Engineer: The target is an MmcQ-like protein from Micrococcales: MDSDTLLALCLSYNGTYEDHPFGEDTTVIKVRATPTSASKMFALLWITPNTTRINLKCEPALATQLRRTHPWITPGYHMNKTHWNTLTIRTGEPVDDRLIHDLIEDSYDLVVASLPRRDQRLLSWPPSEENVGK

The starting minibinder is: SEAEALALFEAFRNSPDFDQFVDDWDSPEEVAARTPEERARRREEVAREEFDGLMEFFRELAEAQAQ

Computed backbone of the complex, before any changes:
Amino acid sequence: MDSDTLLALCLSYNGTYEDHPFGEDTTVIKVRATPTSASKMFALLWITPNTTRINLKCEPALATQLRRTHPWITPGYHMNKTHWNTLTIRTGEPVDDRLIHDLIEDSYDLVVASLPRRDQRLLSWPPSEENVGK
Amino acid sequence: SEAEALALFEAFRNSPDFDQFVDDWDSPEEVAARTPEERARRREEVAREEFDGLMEFFRELAEAQAQ
Repeated sequence: MDSDTLLALCLSYNGTYEDHPFGEDTTVIKVRATPTSASKMFALLWITPNTTRINLKCEPALATQLRRTHPWITPGYHMNKTHWNTLTIRTGEPVDDRLIHDLIEDSYDLVVASLPRRDQRLLSWPPSEENVGK
Repeated sequence: SEAEALALFEAFRNSPDFDQFVDDWDSPEEVAARTPEERARRREEVAREEFDGLMEFFRELAEAQAQ
């Protein structure tokens, strides 16, 4: 899965947007219920020509298991290693695209579950074209 | 450029938005349990680790461009 596909997938979920607090060289993907609601990060990407690294939130027991069985999944890069994994995806190297898709969705779902209940309800409603098959 | 990214990093780490970035890495229970001194220490820890990550990113980018 290339970096453009990864970004598009991260941005396919309700309430998502990209932010560049460190400039264009890093991408933080956040979720918020409305434009005035508090947001939370669920993905951080570092993209070079040869390698994409994506940090995703993961349940601690699953995170530990994934690291043991997948050499391209490591403890969260620089941050909270209990709750985050780093996926290292090299250009042209085959990886499990279905697993990557599932881990992005899991990170989004974990972060949404930590929001106020009102925000969770707003994010579960299909008020946008993203929820109708975009 | 590296210089522009470092300037943006410094501005961000000194902004209120950085507090939320720090909290986003940790569980709500971990955040709620912190004393003011622990929050300040965690803030500096995250800033240092993010600076190191940014430096590593630029090193890798330079190596890729040299190939």

Analyst: Every structure and binding effect here is computed, not measured.

Engineer: Binder Phe9 in helix 1 touches target Phe22, and binder Phe57 in helix 4 touches target Asp25, Trp46 and Thr48. Is F9M/F57P predicted to bind better?

Analyst: No, predicted far worse, with no reliable bound arrangement. Proline probably disrupts helix 4, though Met9 could contribute.

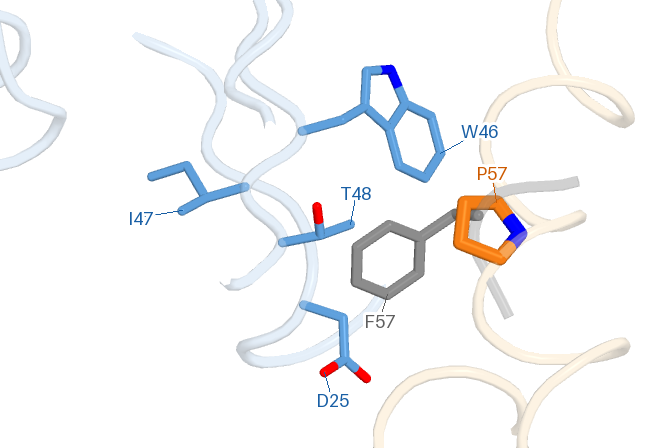
F57P overlaid on the earlier pose, with the old side chain gray, the new orange, and target Asp25, Trp46 and Thr48 blue. Dashes in these pictures mark polar contacts in a single prediction; the text counts only contacts that most of the models share.

Engineer: Does F57H alone, facing that same patch, improve or spoil binding?

Analyst: It is predicted to improve it, and becomes the reference, our best so far. His57 still touches target Trp46 and hydrogen-bonds to target Asp25, while binder Leu61 reaches target Thr48. A polar ring likely suits this partly acidic patch.

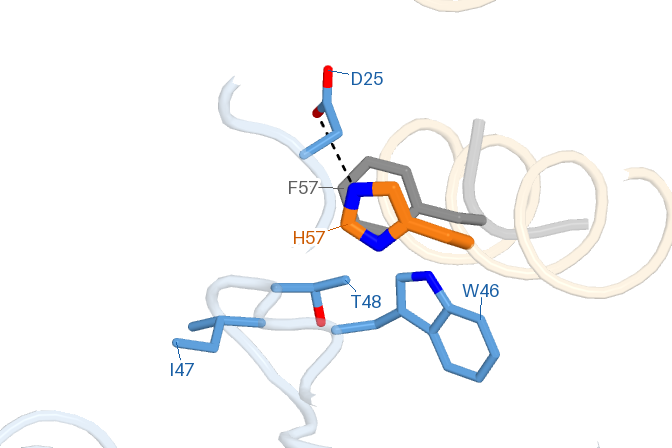
F57H beside target Asp25, Trp46 and Thr48.

Engineer: Binder Gln20 in helix 2 grazes target Ser39, and Asp52 in helix 4 hydrogen-bonds through its backbone to target Tyr77. Is Q20M/D52E worth it?

Analyst: Probably not; predicted binding falls sharply, and the binder cannot be placed convincingly. Those sparse contacts don't explain why.

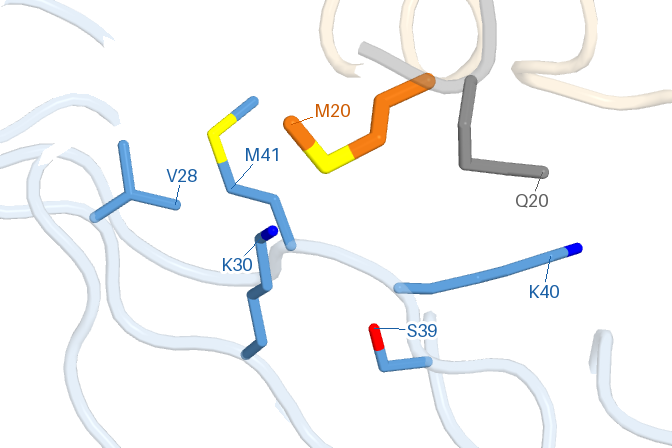
Q20M near target Ser39, Lys40 and Met41.

Engineer: Is D52E alone, beside target Tyr77, predicted better?

Analyst: No, predicted comparable, so the reference stands. Glu52 only brushes that tyrosine. This implicates Q20M, alone or in combination, in the previous drop.

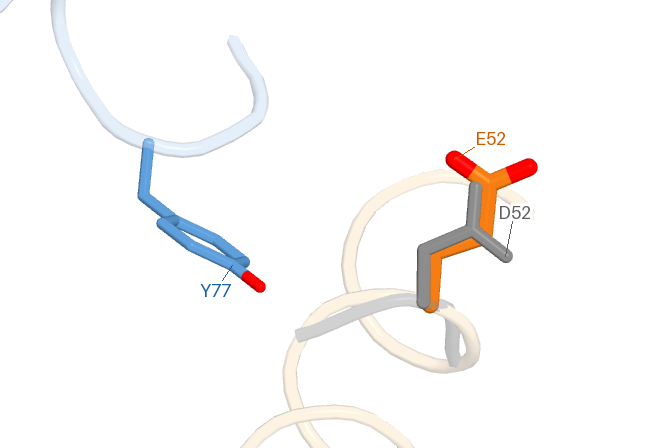
D52E beside target Tyr77.

Engineer: Binder Phe9 rests on target Phe22, and the binder's terminal Gln67 hydrogen-bonds to target Asn50. Does F9Y/Q67V help or hurt?

Analyst: It is expected to hurt. Tyr9 keeps the ring contact, but Val67 finds no lasting partner. The lost hydrogen bond or the added hydroxyl could be responsible.

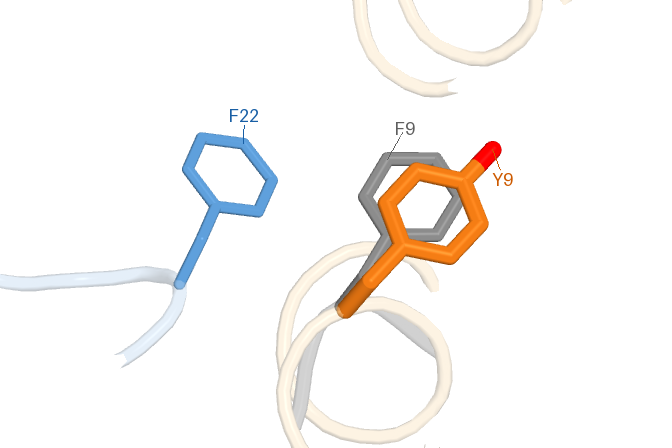
F9Y beside target Phe22.

Engineer: The binder's loop residue Asp26 and helix 3 residue Glu30 both hydrogen-bond to target Asn80. Is D26N/E30K worthwhile?

Analyst: Probably not; modelled binding drops steeply, leaving no trustworthy pose. This region may need acidic hydrogen-bond acceptors, but the two mutations aren't separated.

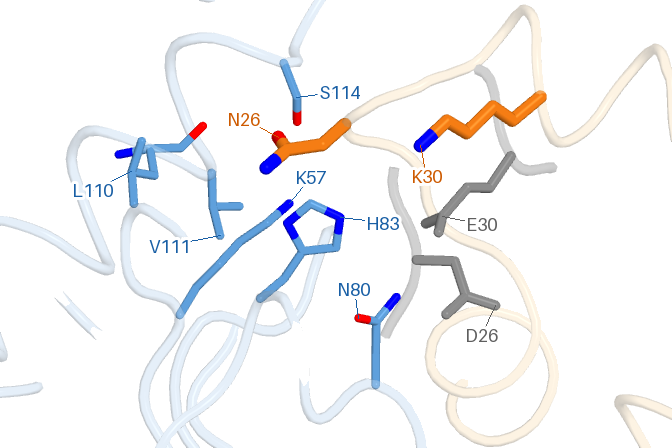
D26N/E30K overlaid on the earlier pose near target Lys57, Asn80 and His83.

Engineer: Binder Arg42 in helix 4 lies against target Met79. Is R42Y the better candidate?

Analyst: No, predicted much worse, without a dependable complex. A rigid ring may not fit where flexible arginine does, or the binder's fold may need that charge.

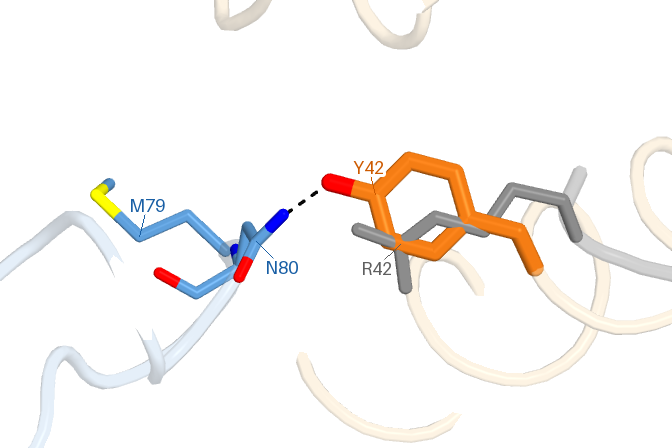
R42Y near target Met79 and Asn80.

Engineer: Binder Glu56 in helix 4 forms a salt bridge with target Arg53 and touches target Tyr77. Does E56D improve or spoil binding?

Analyst: Neither, by the prediction, so Glu56 stays. The shorter Asp56 loses the bridge but hydrogen-bonds to target Tyr77, which may compensate.

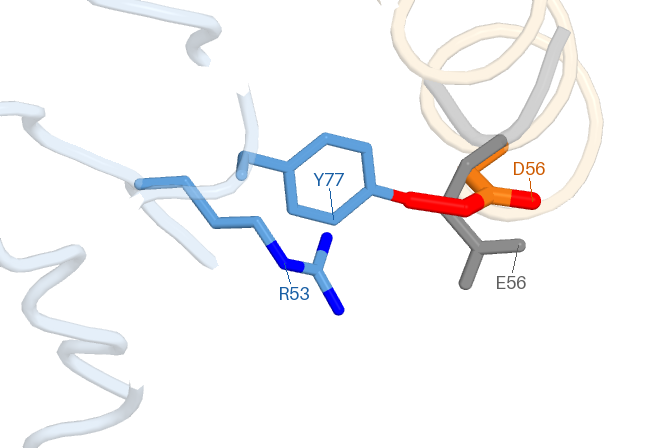
E56D beside target Arg53 and Tyr77.

Engineer: In helix 4, binder Gly53 skims target Trp46 and Tyr77, while binder His57 engages target Asp25 and Trp46. Is G53M/H57Y worth making?

Analyst: Probably not; a large loss is predicted. Met53 presses against target Trp46, Arg53 and Tyr77. Tyr57 touches target Asp25 and Thr48 but lacks histidine's hydrogen bond. Distant contacts with target Phe22, Leu44 and Lys40 disappear, suggesting the added bulk shifts the binder.

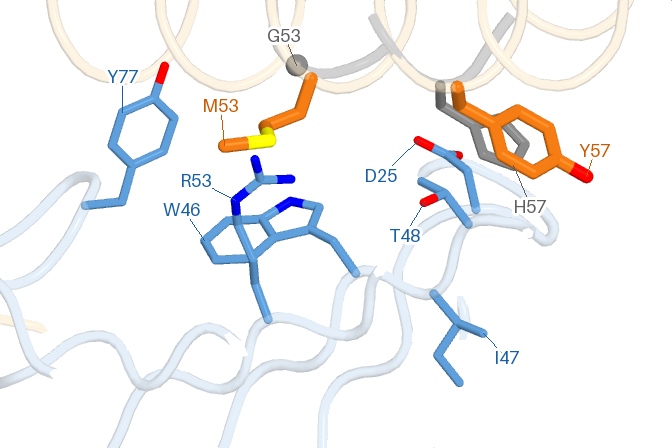
G53M/H57Y near target Asp25, Trp46 and Tyr77, with the old binder overlaid on the new pose.

Engineer: Binder Trp25 in helix 2 nestles among target Met41, Leu44, Asn55, His78 and Trp84, its backbone bonding to target Asn80 and Trp84. Is W25Y/H57F, which also removes the histidine bonded to target Asp25, predicted better?

Analyst: No, predicted far worse, with no credible placement. The starting binder had a pose with Phe57, so suspicion falls on Tyr25, though it isn't isolated.

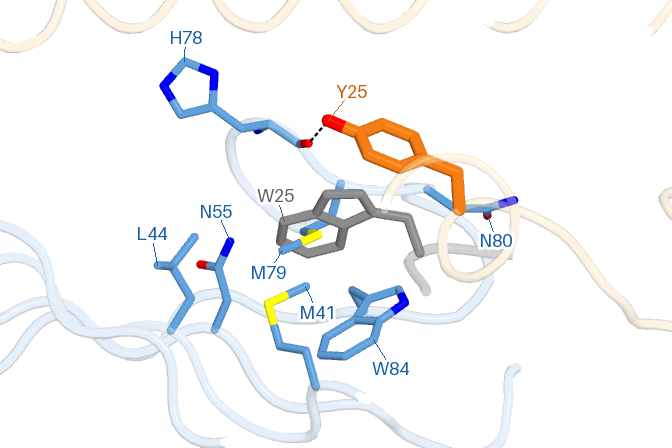
W25Y among target Met41, Leu44 and Trp84.

Engineer: In helix 4, binder Val46 grazes target Met79, and binder Glu50 touches target Phe22 and hydrogen-bonds to target His78. Does V46F/E50Y help or harm binding?

Analyst: It is predicted to harm it greatly. Both rings contact target Met79, and Tyr50 hydrogen-bonds to target Thr26 and Trp46. But binder Asp24 loses its hold on target Lys40 and the Met41 backbone, so local gains may cost an anchor elsewhere.

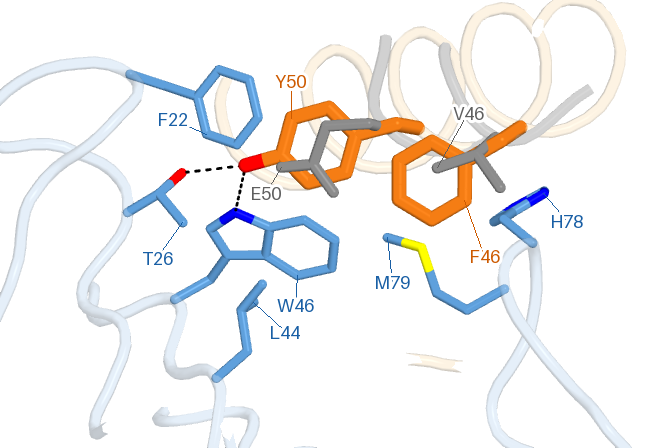
V46F/E50Y near target Phe22, Trp46 and Met79.

Engineer: Binder Glu45 in helix 4 leans on target Met79. Is E45M worth it?

Analyst: Not for binding; little change is expected, and the reference stays. Met45 has no persistent target contact, suggesting this position contributes little.

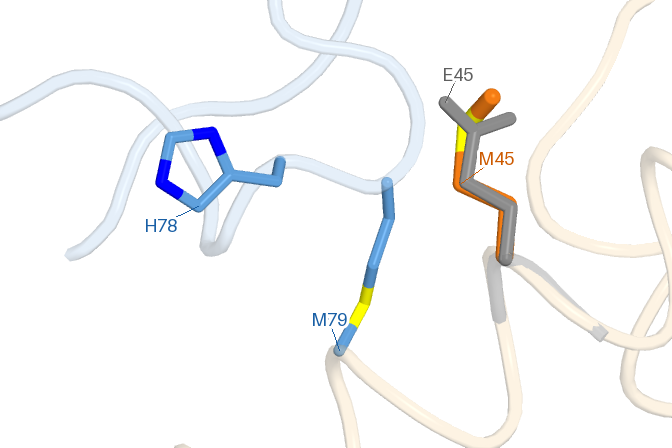
E45M near target His78 and Met79.

Engineer: Binder Ala5 in helix 1 hardly reaches target Phe22 and Asp25. Is A5I predicted better?

Analyst: No, predicted comparable, and not kept. Ile5 meets target Asp25, and binder Leu54 gains contact with target Phe22 as binder Phe21 loses it. Gains and losses seem to cancel.

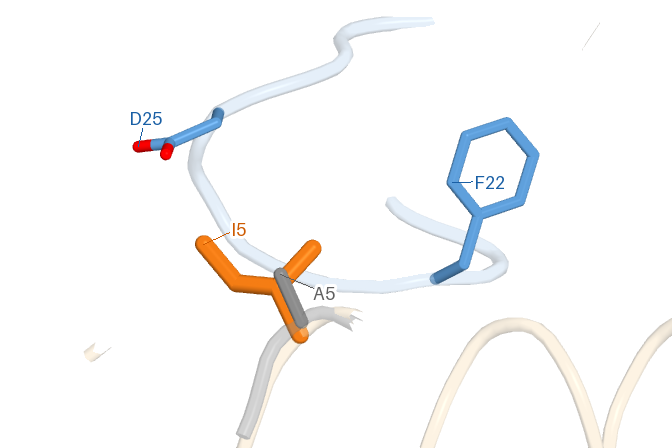
A5I beside target Phe22 and Asp25.

Engineer: Binder Glu50 contacts target Phe22 and His78, and Ala64, late in helix 4, touches target Pro49. Does E50L/A64K improve or spoil binding?

Analyst: It seems to do neither in the model, so the reference holds. Leu50 fits against target Phe22, Trp46 and Met79, while Lys64 just brushes target Asn50. The extra hydrophobic packing may offset lost polar bonds from binder Glu56 and His57.

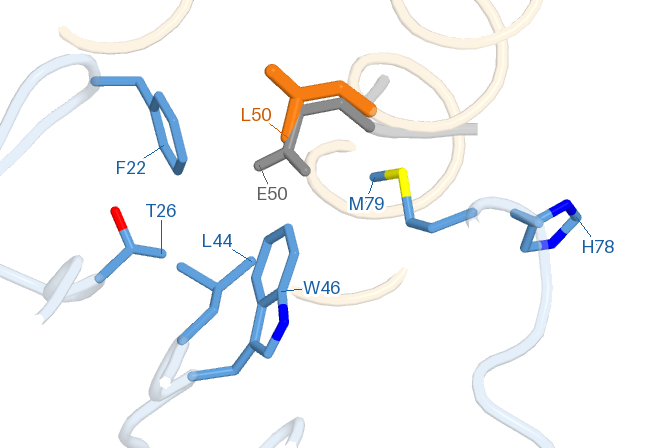
E50L among target Phe22, Trp46 and Met79.

Engineer: With binder Gly53 skimming target Trp46 and Tyr77, and binder Ala64 on target Pro49, is G53A/A64E worthwhile?

Analyst: Probably, yes. A gain is predicted, making this the reference. Ala53 settles against target Trp46 and His78, and Glu64 hydrogen-bonds to target Thr48 and the Asn50 backbone. A methyl may fill a small gap and steady the helix, while glutamate reaches polar partners. Either could drive the gain.

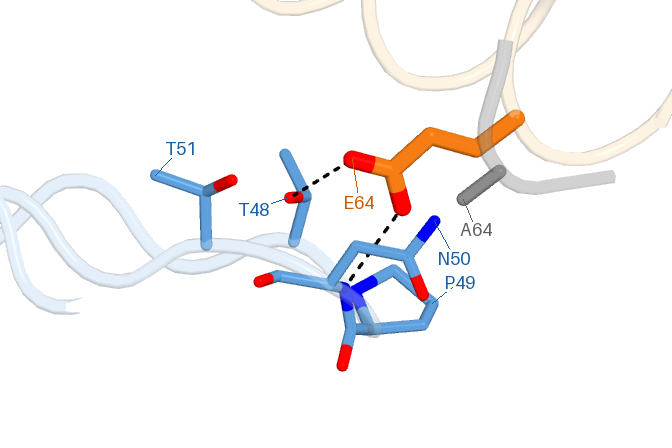
A64E beside target Thr48, Pro49 and Asn50.

Engineer: Binder Asp26 hydrogen-bonds to target Asn80 and, through its backbone, target Lys57. Is D26N/A53G, which also takes that methyl off target Trp46 and His78, predicted better?

Analyst: No, predicted far worse, with no reliable pose. Glycine was tolerated earlier, and both candidates carrying D26N lose their pose, so the aspartate's charge probably matters, though neither isolates it.

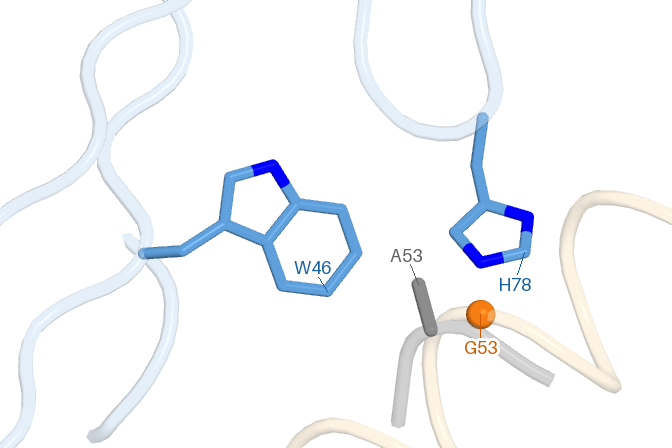
A53G beside target Trp46 and His78.

Engineer: Binder Trp25 now touches target His78, Met79 and Asn80, while Pro28 in helix 3 grazes target Ser114. Does W25L/P28D help or hurt?

Analyst: It is predicted to help, and becomes the reference. Leu25 contacts target Met41 and Met79 and keeps the backbone bond to target Trp84. Asp28 forms a salt bridge with target Lys40. Leucine's fit against the methionines, the charge pairing, or both may explain it.

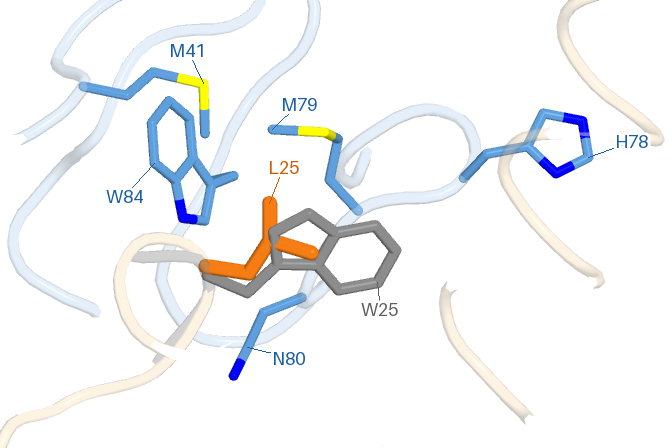
W25L among target Met41, Met79 and Trp84.

Engineer: Binder Leu54 in helix 4 rests on target Trp46, and binder Glu64 bonds to target Thr48 and Asn50. Is L54S/E64R worth it?

Analyst: Probably not; predicted binding falls a long way. Ser54 scarcely reaches target Phe22 and Trp46, and Arg64 only skims target Pro49 and Asn50. Serine likely offers too little hydrophobic surface, and arginine cannot replace glutamate as an acceptor.

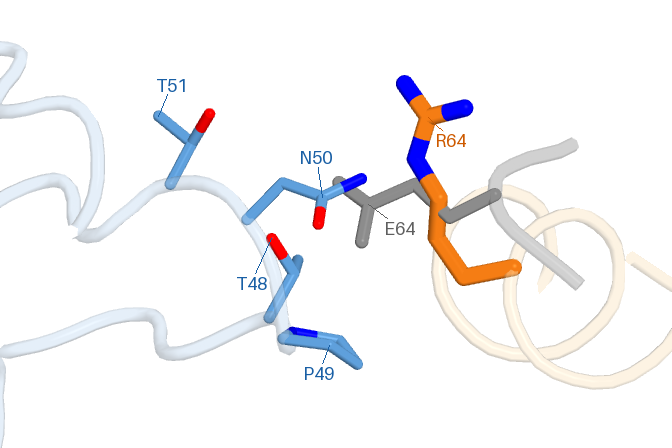
E64R beside target Thr48, Pro49 and Asn50.

Engineer: Which candidate is best overall?

Analyst: The one carrying W25L/P28D/G53A/F57H/A64E, predicted to bind far better than the start: SEAEALALFEAFRNSPDFDQFVDDLDSDEEVAARTPEERARRREEVAREEFDALMEHFRELAEEQAQ

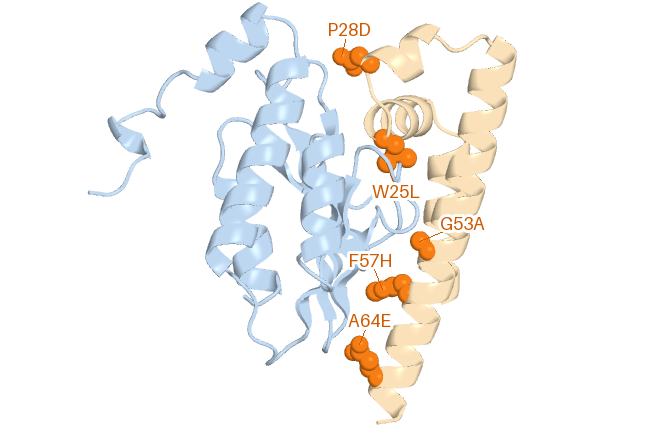
The final complex, with the target pale blue, the binder pale orange and side chains changed from the start as orange spheres.

Engineer: What does this target want from a binder?

Analyst: The predictions favor hydrophobic packing edged with polar partners. Binder Leu8, Phe9 and Phe12 cover target Phe22, and binder Phe21 and Leu25 meet target Met41. Against target Trp46, the favored binder has small Ala53, hydrophobic Leu54 and the polar ring of His57, the only gain traced to a single mutation.

Around these, the predictions favor binder acids: Asp24 and Asp28 at target Lys40, Asp26 and Glu30 at target Asn80, Glu60 at target Arg53, and Glu64 at target Thr48 and Asn50.

On the binder, they disfavor tyrosine at 42. On the less certain evidence of paired mutations, they also argue against proline within helix 4, methionine at 20, tyrosine at 25, serine at 54, losing the Asp26 charge, and bulky helix 4 additions that gain local contacts while loosening distant ones.